A binder for this SUKH-3 domain containing protein faces a chemically mixed site, where aromatic and other nonpolar side chains lie among acidic and basic ones. It has to cover the nonpolar surface while leaving each nearby charge either a partner or access to water.

Target sequence: MSGWSPEIDEVLEASGWTPGRKVDTARWRSMFEAVGLAMHDAAEAFLQEFGGLTVDVSGPGISCARTPFELDPELAWGEEGRFTEWGEDIGRHLYPLGELDHGRFFLGIDEAGVIHLVETWVASFGPMPHAMENLVLGVAPRRIDEGDEQAGLPS

Starting design, a minibinder of 65 residues: RPRFFRDLSREEIYRVLDEWAREMGYDGEGDDLFFAVAFSPDEEERERRLEVLEEVYERWLERNR

In silico complex, binder last:
């Protein structure tokens, strides 16, 4: 169930989503378990519903430009350490979801269902289902501070 | 599409971002500029600056790979 406005449902449906969508997540689970990254329940629930979709949005958004996002954890293969390192830094278990803006940024999800951008910083889109609204409508994420670890790195 | 910073350590990424920041005329931290540009509402300026970042990154890879 979406819990979103009809506009959001329409965008998601254009991308191949339908209410009740449930895809097999076993391939992603096997891939990342092999490198020590376990698919937690929130990641599984998200990927069962949205995994494999490309959401093609563009144009001005509410507070930032809307950009396409691709929900395929395999896109983060080889970069799984980035999710582990940042997860440890912010005290959360981040699982890869895919990419934002034609591969410029990685997306991840924590065990509470909060969707993040994962780069040299971590930024939060908030929890599902509101995170999906923010991605589709172009609401900028909020950067997360990690205290001394983050503050000391670039020096 | 640009796949920023694959196979780079955080330290290497900060070096690329700082180089880009200098080319943009920004005196602060490159990762701060990166966040500000990435989520700027000015679509044309955002794209222009991120394209320069891609060029800086590609040049950096050529020098260091």
């Amino acid at each position: 169930m979406s819990g979103w406005s009809p506009e959001i449902d329409e965008v998601l449906e254009a991308s191949g989503w339908t209410p009740g969508r449930k895809v097999d997540t076993a391939r992603w689970r096997s891939m990342f378990e092999a490198v020590g990254l376990a698919m937690h329940d929130a990641a599984e629930a998200f990927l069962q519903e949205f995994g494999g979709l490309t959401v093609d949005v563009s144009g001005p958004g509410i507070s930032c430009a809307r950009t396409p996002f691709e929900l395929d954890p395999e896109l983060a293969w080889g970069e799984e350490g980035r999710f582990t390192e940042w997860g440890e830094d912010i005290g959360r278990h981040l699982y890869p979801l895919g990419e934002l803006d034609h591969g410029r940024f990685f997306l991840g999800i924590d065990e509470a269902g909060v969707i993040h951008l994962v780069e040299t910083w971590v930024a939060s889109f908030g929890p599902m289902p509101h995170a999906m609204e923010n991605l589709v409508l172009g609401v900028a994420p909020r950067r997360i501070d990690e205290g001394d670890e983050q503050a000391g790195l670039p020096s | 599409r640009p796949r920023f910073f694959r196979d780079l350590s955080r330290e290497e990424i900060y070096r690329v971002l700082d180089e880009w920041a200098r080319e943009m005329g920004y005196d602060g931290e490159g990762d701060d500029l990166f966040f500000a540009v990435a989520f700027s509402p000015d679509e044309e300026e955002r794209e222009r600056r991120l394209e320069v970042l891609e060029e800086v990154y590609e040049r950096w890879l050529e020098r260091n790979r």

All structures and binding effects here come from computation rather than measurement. Each variant is made from the running best, initially the starting design, and compared with it. Edits carry forward only when the variant comes out ahead.

## Variant 1: F39L

F39L is predicted to weaken binding. Phe39, in the binder's second helix, lies against a nonpolar patch formed by target Cys64, Leu117, Trp121, Ala140 and Pro141. The smaller leucine reaches only Pro141. Binder Ala38 gains contact with target Trp121, but this apparently does not make up for the lost ring.

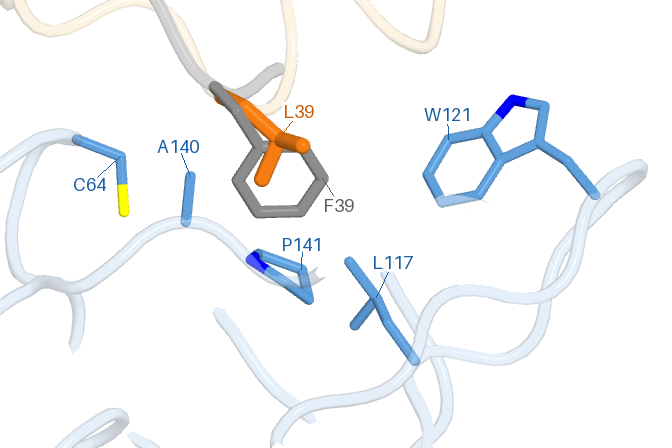
F39L, with the old side chain in gray, the new one in orange, and target Cys64, Leu117, Trp121, Ala140 and Pro141 in blue. The close-ups each come from a single predicted structure, whose polar contacts are dashed; the description keeps to bonds found in a majority of the models.

## Variant 2: D7L

D7L leaves predicted affinity about the same. Asp7, in the binder's opening loop, makes a backbone hydrogen bond to target Glu79 while placing a like charge beside it. Leucine keeps the bond and removes the charge, so that repulsion seems to cost little.

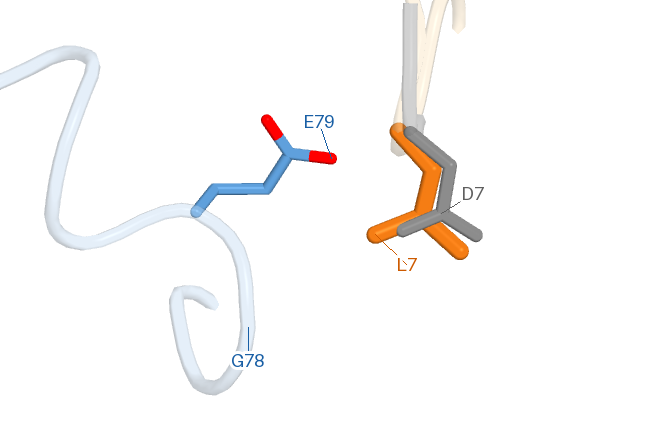
D7L beside target Gly78 and Glu79.

## Variant 3: F5Y+A38W

F5Y+A38W is predicted to destabilize the complex greatly. In the binder's opening loop, Tyr5 keeps the backbone hydrogen bond to target Arg82 and adds packing against Arg104 and Glu119. In the second helix, Ala38 touches only target Phe105, whereas tryptophan also reaches Asp101 and Arg104. Meanwhile binder Asp7 loses its hydrogen bond to target Glu79. The added bulk may disturb the fit, though neither edit can be blamed alone.

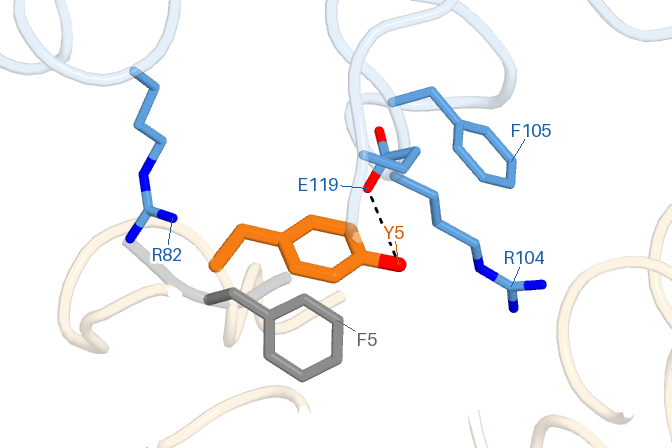
F5Y with target Arg82, Arg104, Phe105 and Glu119.

## Variant 4: E29L

E29L is computed to be roughly neutral. Neither side chain makes steady contact with the target from this binder loop. Elsewhere, binder Arg6 and Tyr14 lose interactions and Phe35 gains one, with no clear net effect.

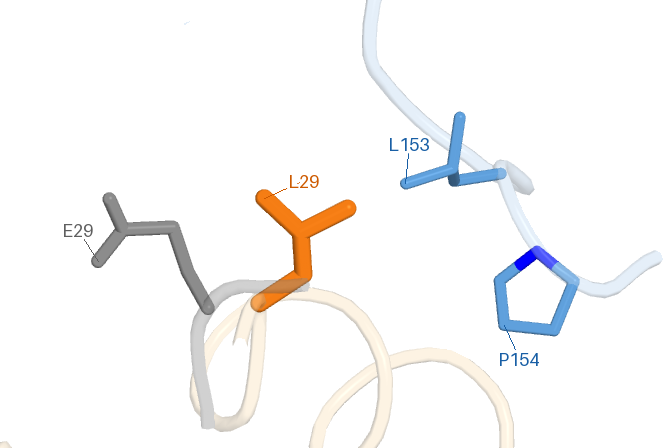
E29L with target Leu153 and Pro154.

## Variant 5: P2R

P2R comes out about level in the prediction. Pro2, near the binder's amino terminus, only grazes target His102 and Arg104. Arginine brings a like charge close to Arg104, which a mobile, solvated chain end can perhaps tolerate.

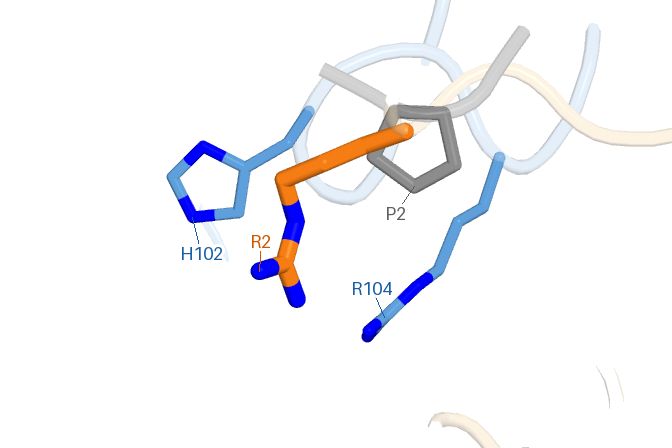
P2R near target His102 and Arg104.

## Variant 6: P41Y

With P41Y, predicted affinity is essentially unchanged. Pro41, in the loop before the binder's third helix, skims target Ser63, Cys64 and Ala65. Tyrosine rests against target Pro60, Ser63 and Cys64 and hydrogen-bonds to the Gly61 backbone. These gains may be offset by the loss of proline's rigidity; the contacts alone do not explain the result.

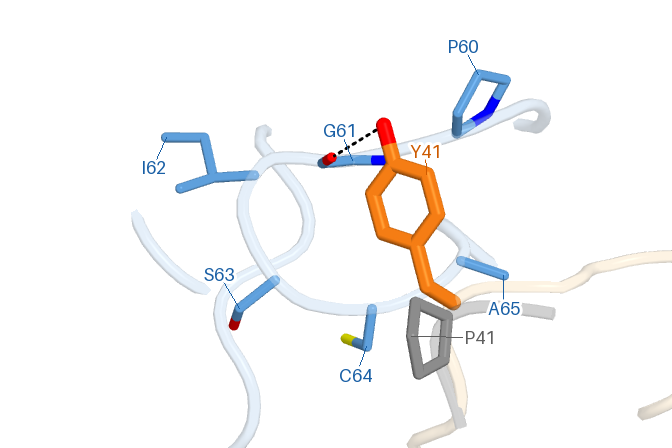
P41Y beside the target segment from Pro60 to Ala65.

## Variant 7: D7G+D31S

D7G+D31S is predicted to strengthen binding and becomes the running best. Binder Gly7 keeps the backbone hydrogen bond to target Glu79 without the like charge. In the binder's second helix, Ser31 gives up aspartate's salt bridge with target Arg143, gains a hydrogen bond to Thr120 and keeps its backbone bond to Trp121.

A small neutral hydroxyl costs less to remove from water than a carboxylate, which may suit this spot. The neutral result of D7L suggests that charge removal at position 7 is not enough, but glycine also frees the backbone, so the credit stays with the pair.

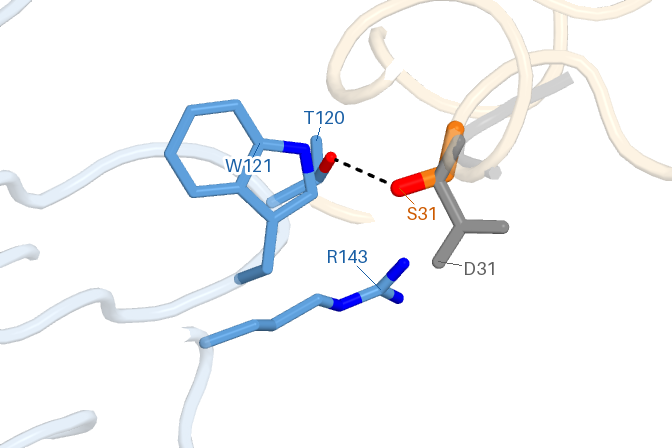
D31S with target Thr120, Trp121 and Arg143.

## Variant 8: R1Y+R6H

R1Y+R6H comes out behind in the prediction. In the binder's opening loop, Tyr1 trades a like charge near target Arg104 for packing against it. Binder Arg6 forms a salt bridge with target Glu99, hydrogen-bonds to the Leu75 backbone and lies against Glu79 and Phe106. Histidine manages only a hydrogen bond to Glu99 and the Phe106 contact. Its shorter reach and usual lack of charge are plausible causes, although the edits are not separated.

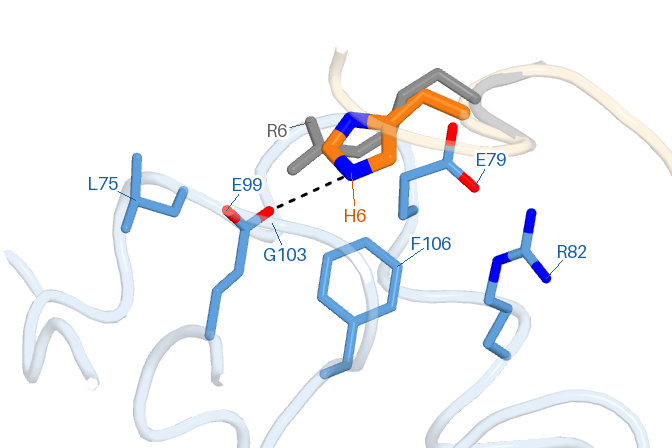
R6H among target Leu75, Glu79, Arg82, Glu99, Gly103 and Phe106.

## Variant 9: R10L

R10L makes little difference to predicted binding. Arg10, in the binder's first helix, forms salt bridges with target Glu85 and Asp89 and touches Trp86. Leucine exchanges these for contact with target Thr120. Exposed ion pairs compete with water and often contribute little, which may explain the even trade.

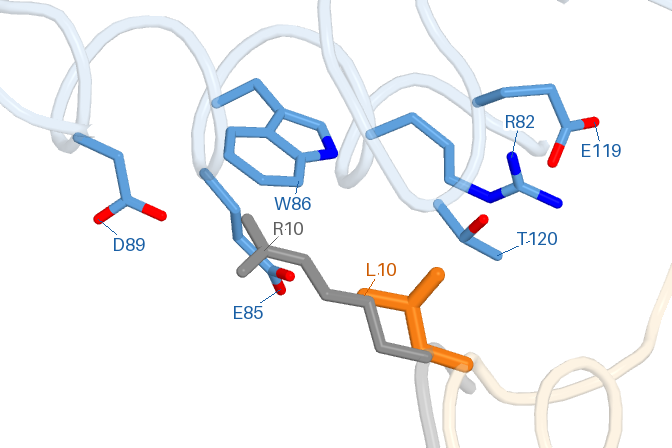
R10L with target Arg82, Glu85, Trp86, Asp89, Glu119 and Thr120.

## Variant 10: F39L

F39L, now added to D7G+D31S, is computed to be unfavorable. Here binder Phe39 contacts target Cys64, Leu117, Ala140 and Pro141, and leucine again keeps only Pro141. Poorer coverage of the nonpolar patch is the likely cost.

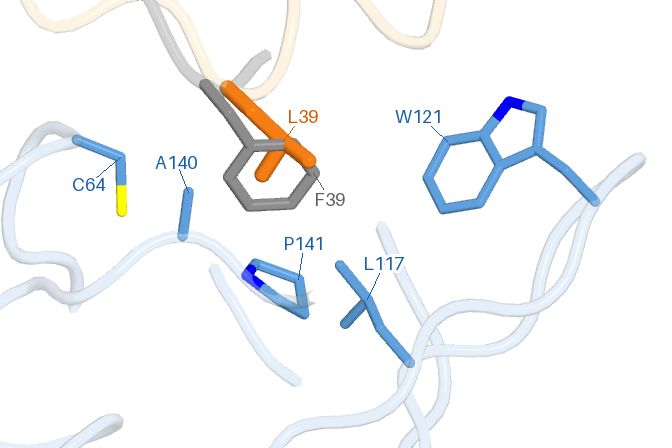
F39L facing target Cys64, Leu117, Trp121, Ala140 and Pro141.

## Variant 11: D32Q+S40V

Predicted affinity is lower with D32Q+S40V. Asp32, in the binder's second helix, forms a salt bridge with target Arg143, which neutral glutamine hardly touches. In the following loop, Ser40 brushes target Cys64 and Ala65, and valine brushes only Ala65. The lost charge pair is the more visible change, but a branched valine could also strain the loop.

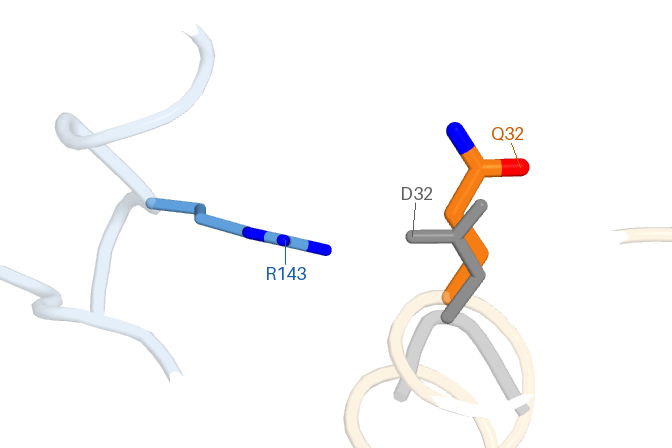
D32Q beside target Arg143.

## Variant 12: R3L+S31D

R3L+S31D is predicted to destabilize the complex. Arg3, in the binder's opening loop, forms a salt bridge with target Glu99, whereas leucine finds no lasting contact. Restoring binder Asp31 recovers the salt bridge with target Arg143 and adds packing against Trp121, but sacrifices the hydrogen bond to Thr120. The result fits a preference for serine, though the loss of Arg3 could also account for it.

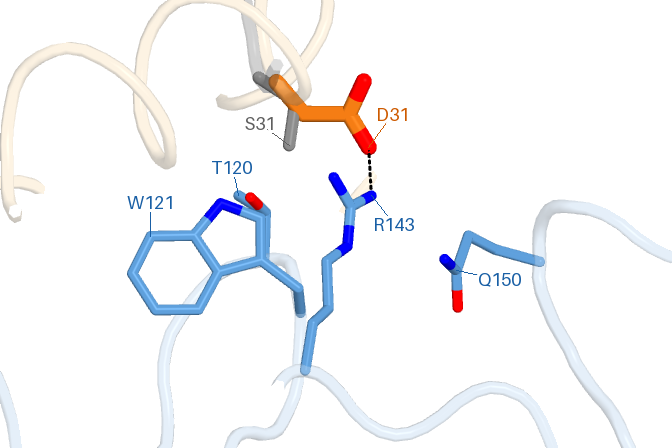
S31D with target Thr120, Trp121, Arg143 and Gln150.

## Variant 13: E43P

E43P is predicted to stabilize the complex and joins D7G+D31S in the running best. At the start of the binder's third helix, both side chains lie against target Gly59, Pro60 and Ala65. What is new is a hydrogen bond between the backbones of binder Ser40 and target Ala65. Proline is well tolerated in a helix's first turn and may hold the preceding loop in a favorable shape. The same bond appears with P41Y without benefit, so it is probably not the whole explanation.

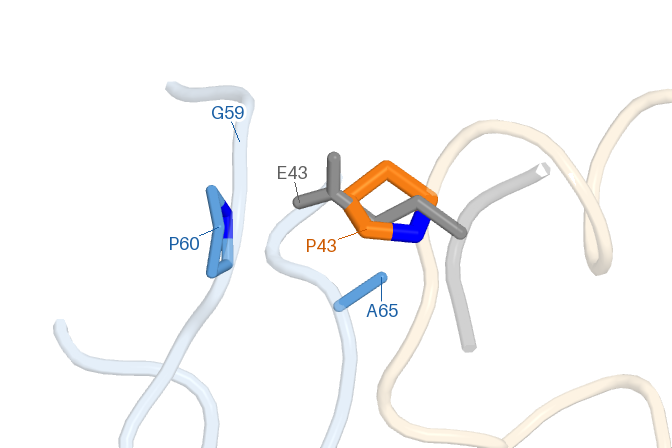
E43P against target Gly59, Pro60 and Ala65.

## Variant 14: R46V

With R46V, predicted affinity is far lower. Arg46, in the binder's third helix, forms a salt bridge with target Asp101 despite lying near target Arg104. Valine, short and uncharged, makes only glancing contact with target Ala65. The ion pair appears to be worth much more than relief from the neighboring positive charge.

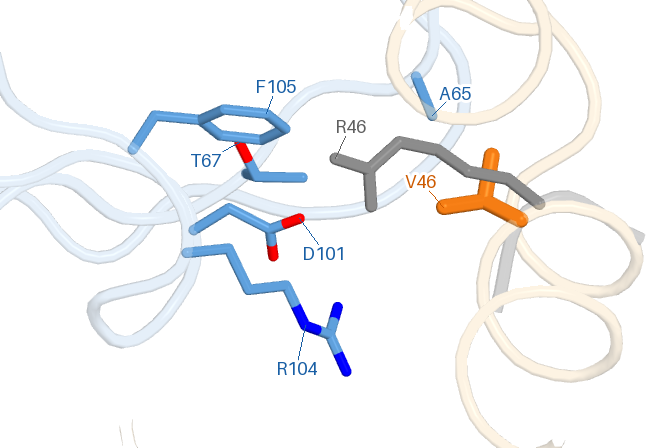
R46V with target Ala65, Thr67, Asp101, Arg104 and Phe105.

## Variant 15: S31V+F39L

S31V+F39L is predicted to weaken binding. Binder Val31 loses serine's hydrogen bonds to target Thr120 and Trp121, and binder Tyr14 loses its bond to the Thr120 backbone. Binder Leu39 retains only Pro141 of the target's nonpolar patch, while binder Phe35 and Ala38 gain packing. Both edits remove contacts, so this variant alone cannot apportion the cost.

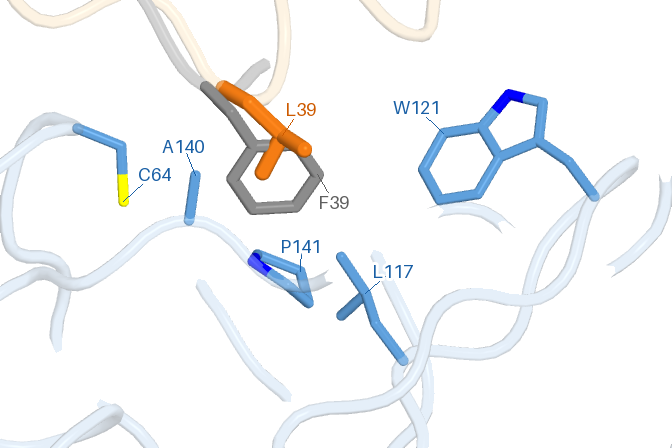
F39L near target Cys64, Leu117, Trp121, Ala140 and Pro141.

## Variant 16: Y14R

Y14R leaves predicted binding about where it was. Tyr14, in the binder's first helix, rests on target Thr120 and hydrogen-bonds to its backbone. Arginine makes no persistent contact, which suggests that these interactions are dispensable.

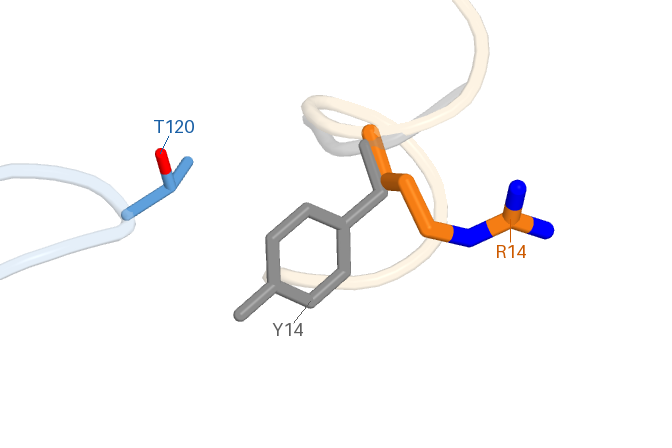
Y14R with target Thr120.

## Variant 17: F35L+E54Q

F35L+E54Q is computed to be about neutral. In the binder's second helix, Leu35 keeps phenylalanine's contacts with target Trp121 and Arg143 but loses Pro141, while binder Phe39 gains target Leu100. In the third helix, Gln54 gives up a salt bridge with target Arg104. Unless the edits offset each other, neither the ring nor the charge seems essential.

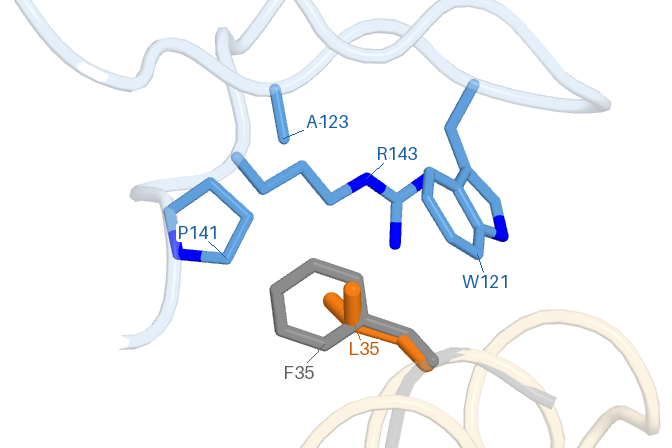
F35L with target Trp121, Ala123, Pro141 and Arg143.

## Variant 18: F39L

F39L, made alone on D7G+D31S+E43P, comes out ahead in the prediction and is kept. Binder Leu39 loses target Cys64, Leu117 and Trp121, but this time holds Ala140 as well as Pro141. Binder Phe35 gains target Ala123 and binder Ala38 gains target Trp121, while binder Phe5 loses its backbone bond to target Arg82.

Only E43P distinguishes this sequence from variant 10, so the proline may seat the second helix in a way that suits the smaller side chain. Only S31V distinguishes it from variant 15, which points to valine as the liability there.

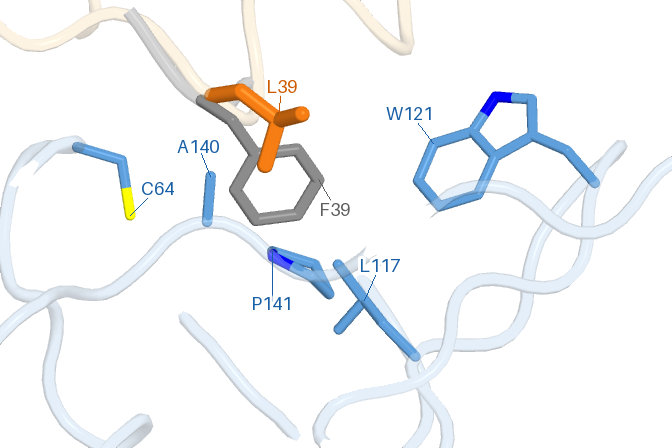
F39L with target Cys64, Leu117, Trp121, Ala140 and Pro141.

## The overall best and what the target favors

The overall best carries D7G+D31S+F39L+E43P, and its predicted affinity is far higher than that of the starting design.

Final sequence: RPRFFRGLSREEIYRVLDEWAREMGYDGEGSDLFFAVALSPDPEERERRLEVLEEVYERWLERNR

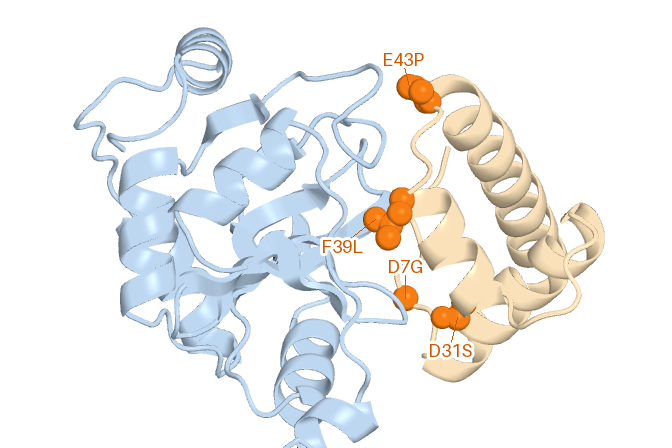
The whole final complex, with the target in pale blue, the binder in pale orange and the side chains that differ from the start as orange spheres.

The predictions favor a nonpolar face on the binder's second helix, with positions 34, 35, 38 and 39 covering target Phe105, Trp121, Ala140 and Pro141. Proline is favored at binder position 43. Leucine beats phenylalanine at 39 only with that proline present, so these positions are best chosen together.

Around this face, the predictions favor specific polar partners, most clearly binder Arg46 for target Asp101 and a small hydrogen-bonding serine at 31 for target Thr120. Paired edits give weaker support to keeping binder Arg3 and Arg6 near target Glu99, Asp32 near target Arg143, and glycine at 7. Binder positions 2, 10, 14, 29 and 41 tolerate the replacements tried. The changes to avoid are a short, uncharged side chain at 46, valine at 31, and added bulk at 5 and 38 together.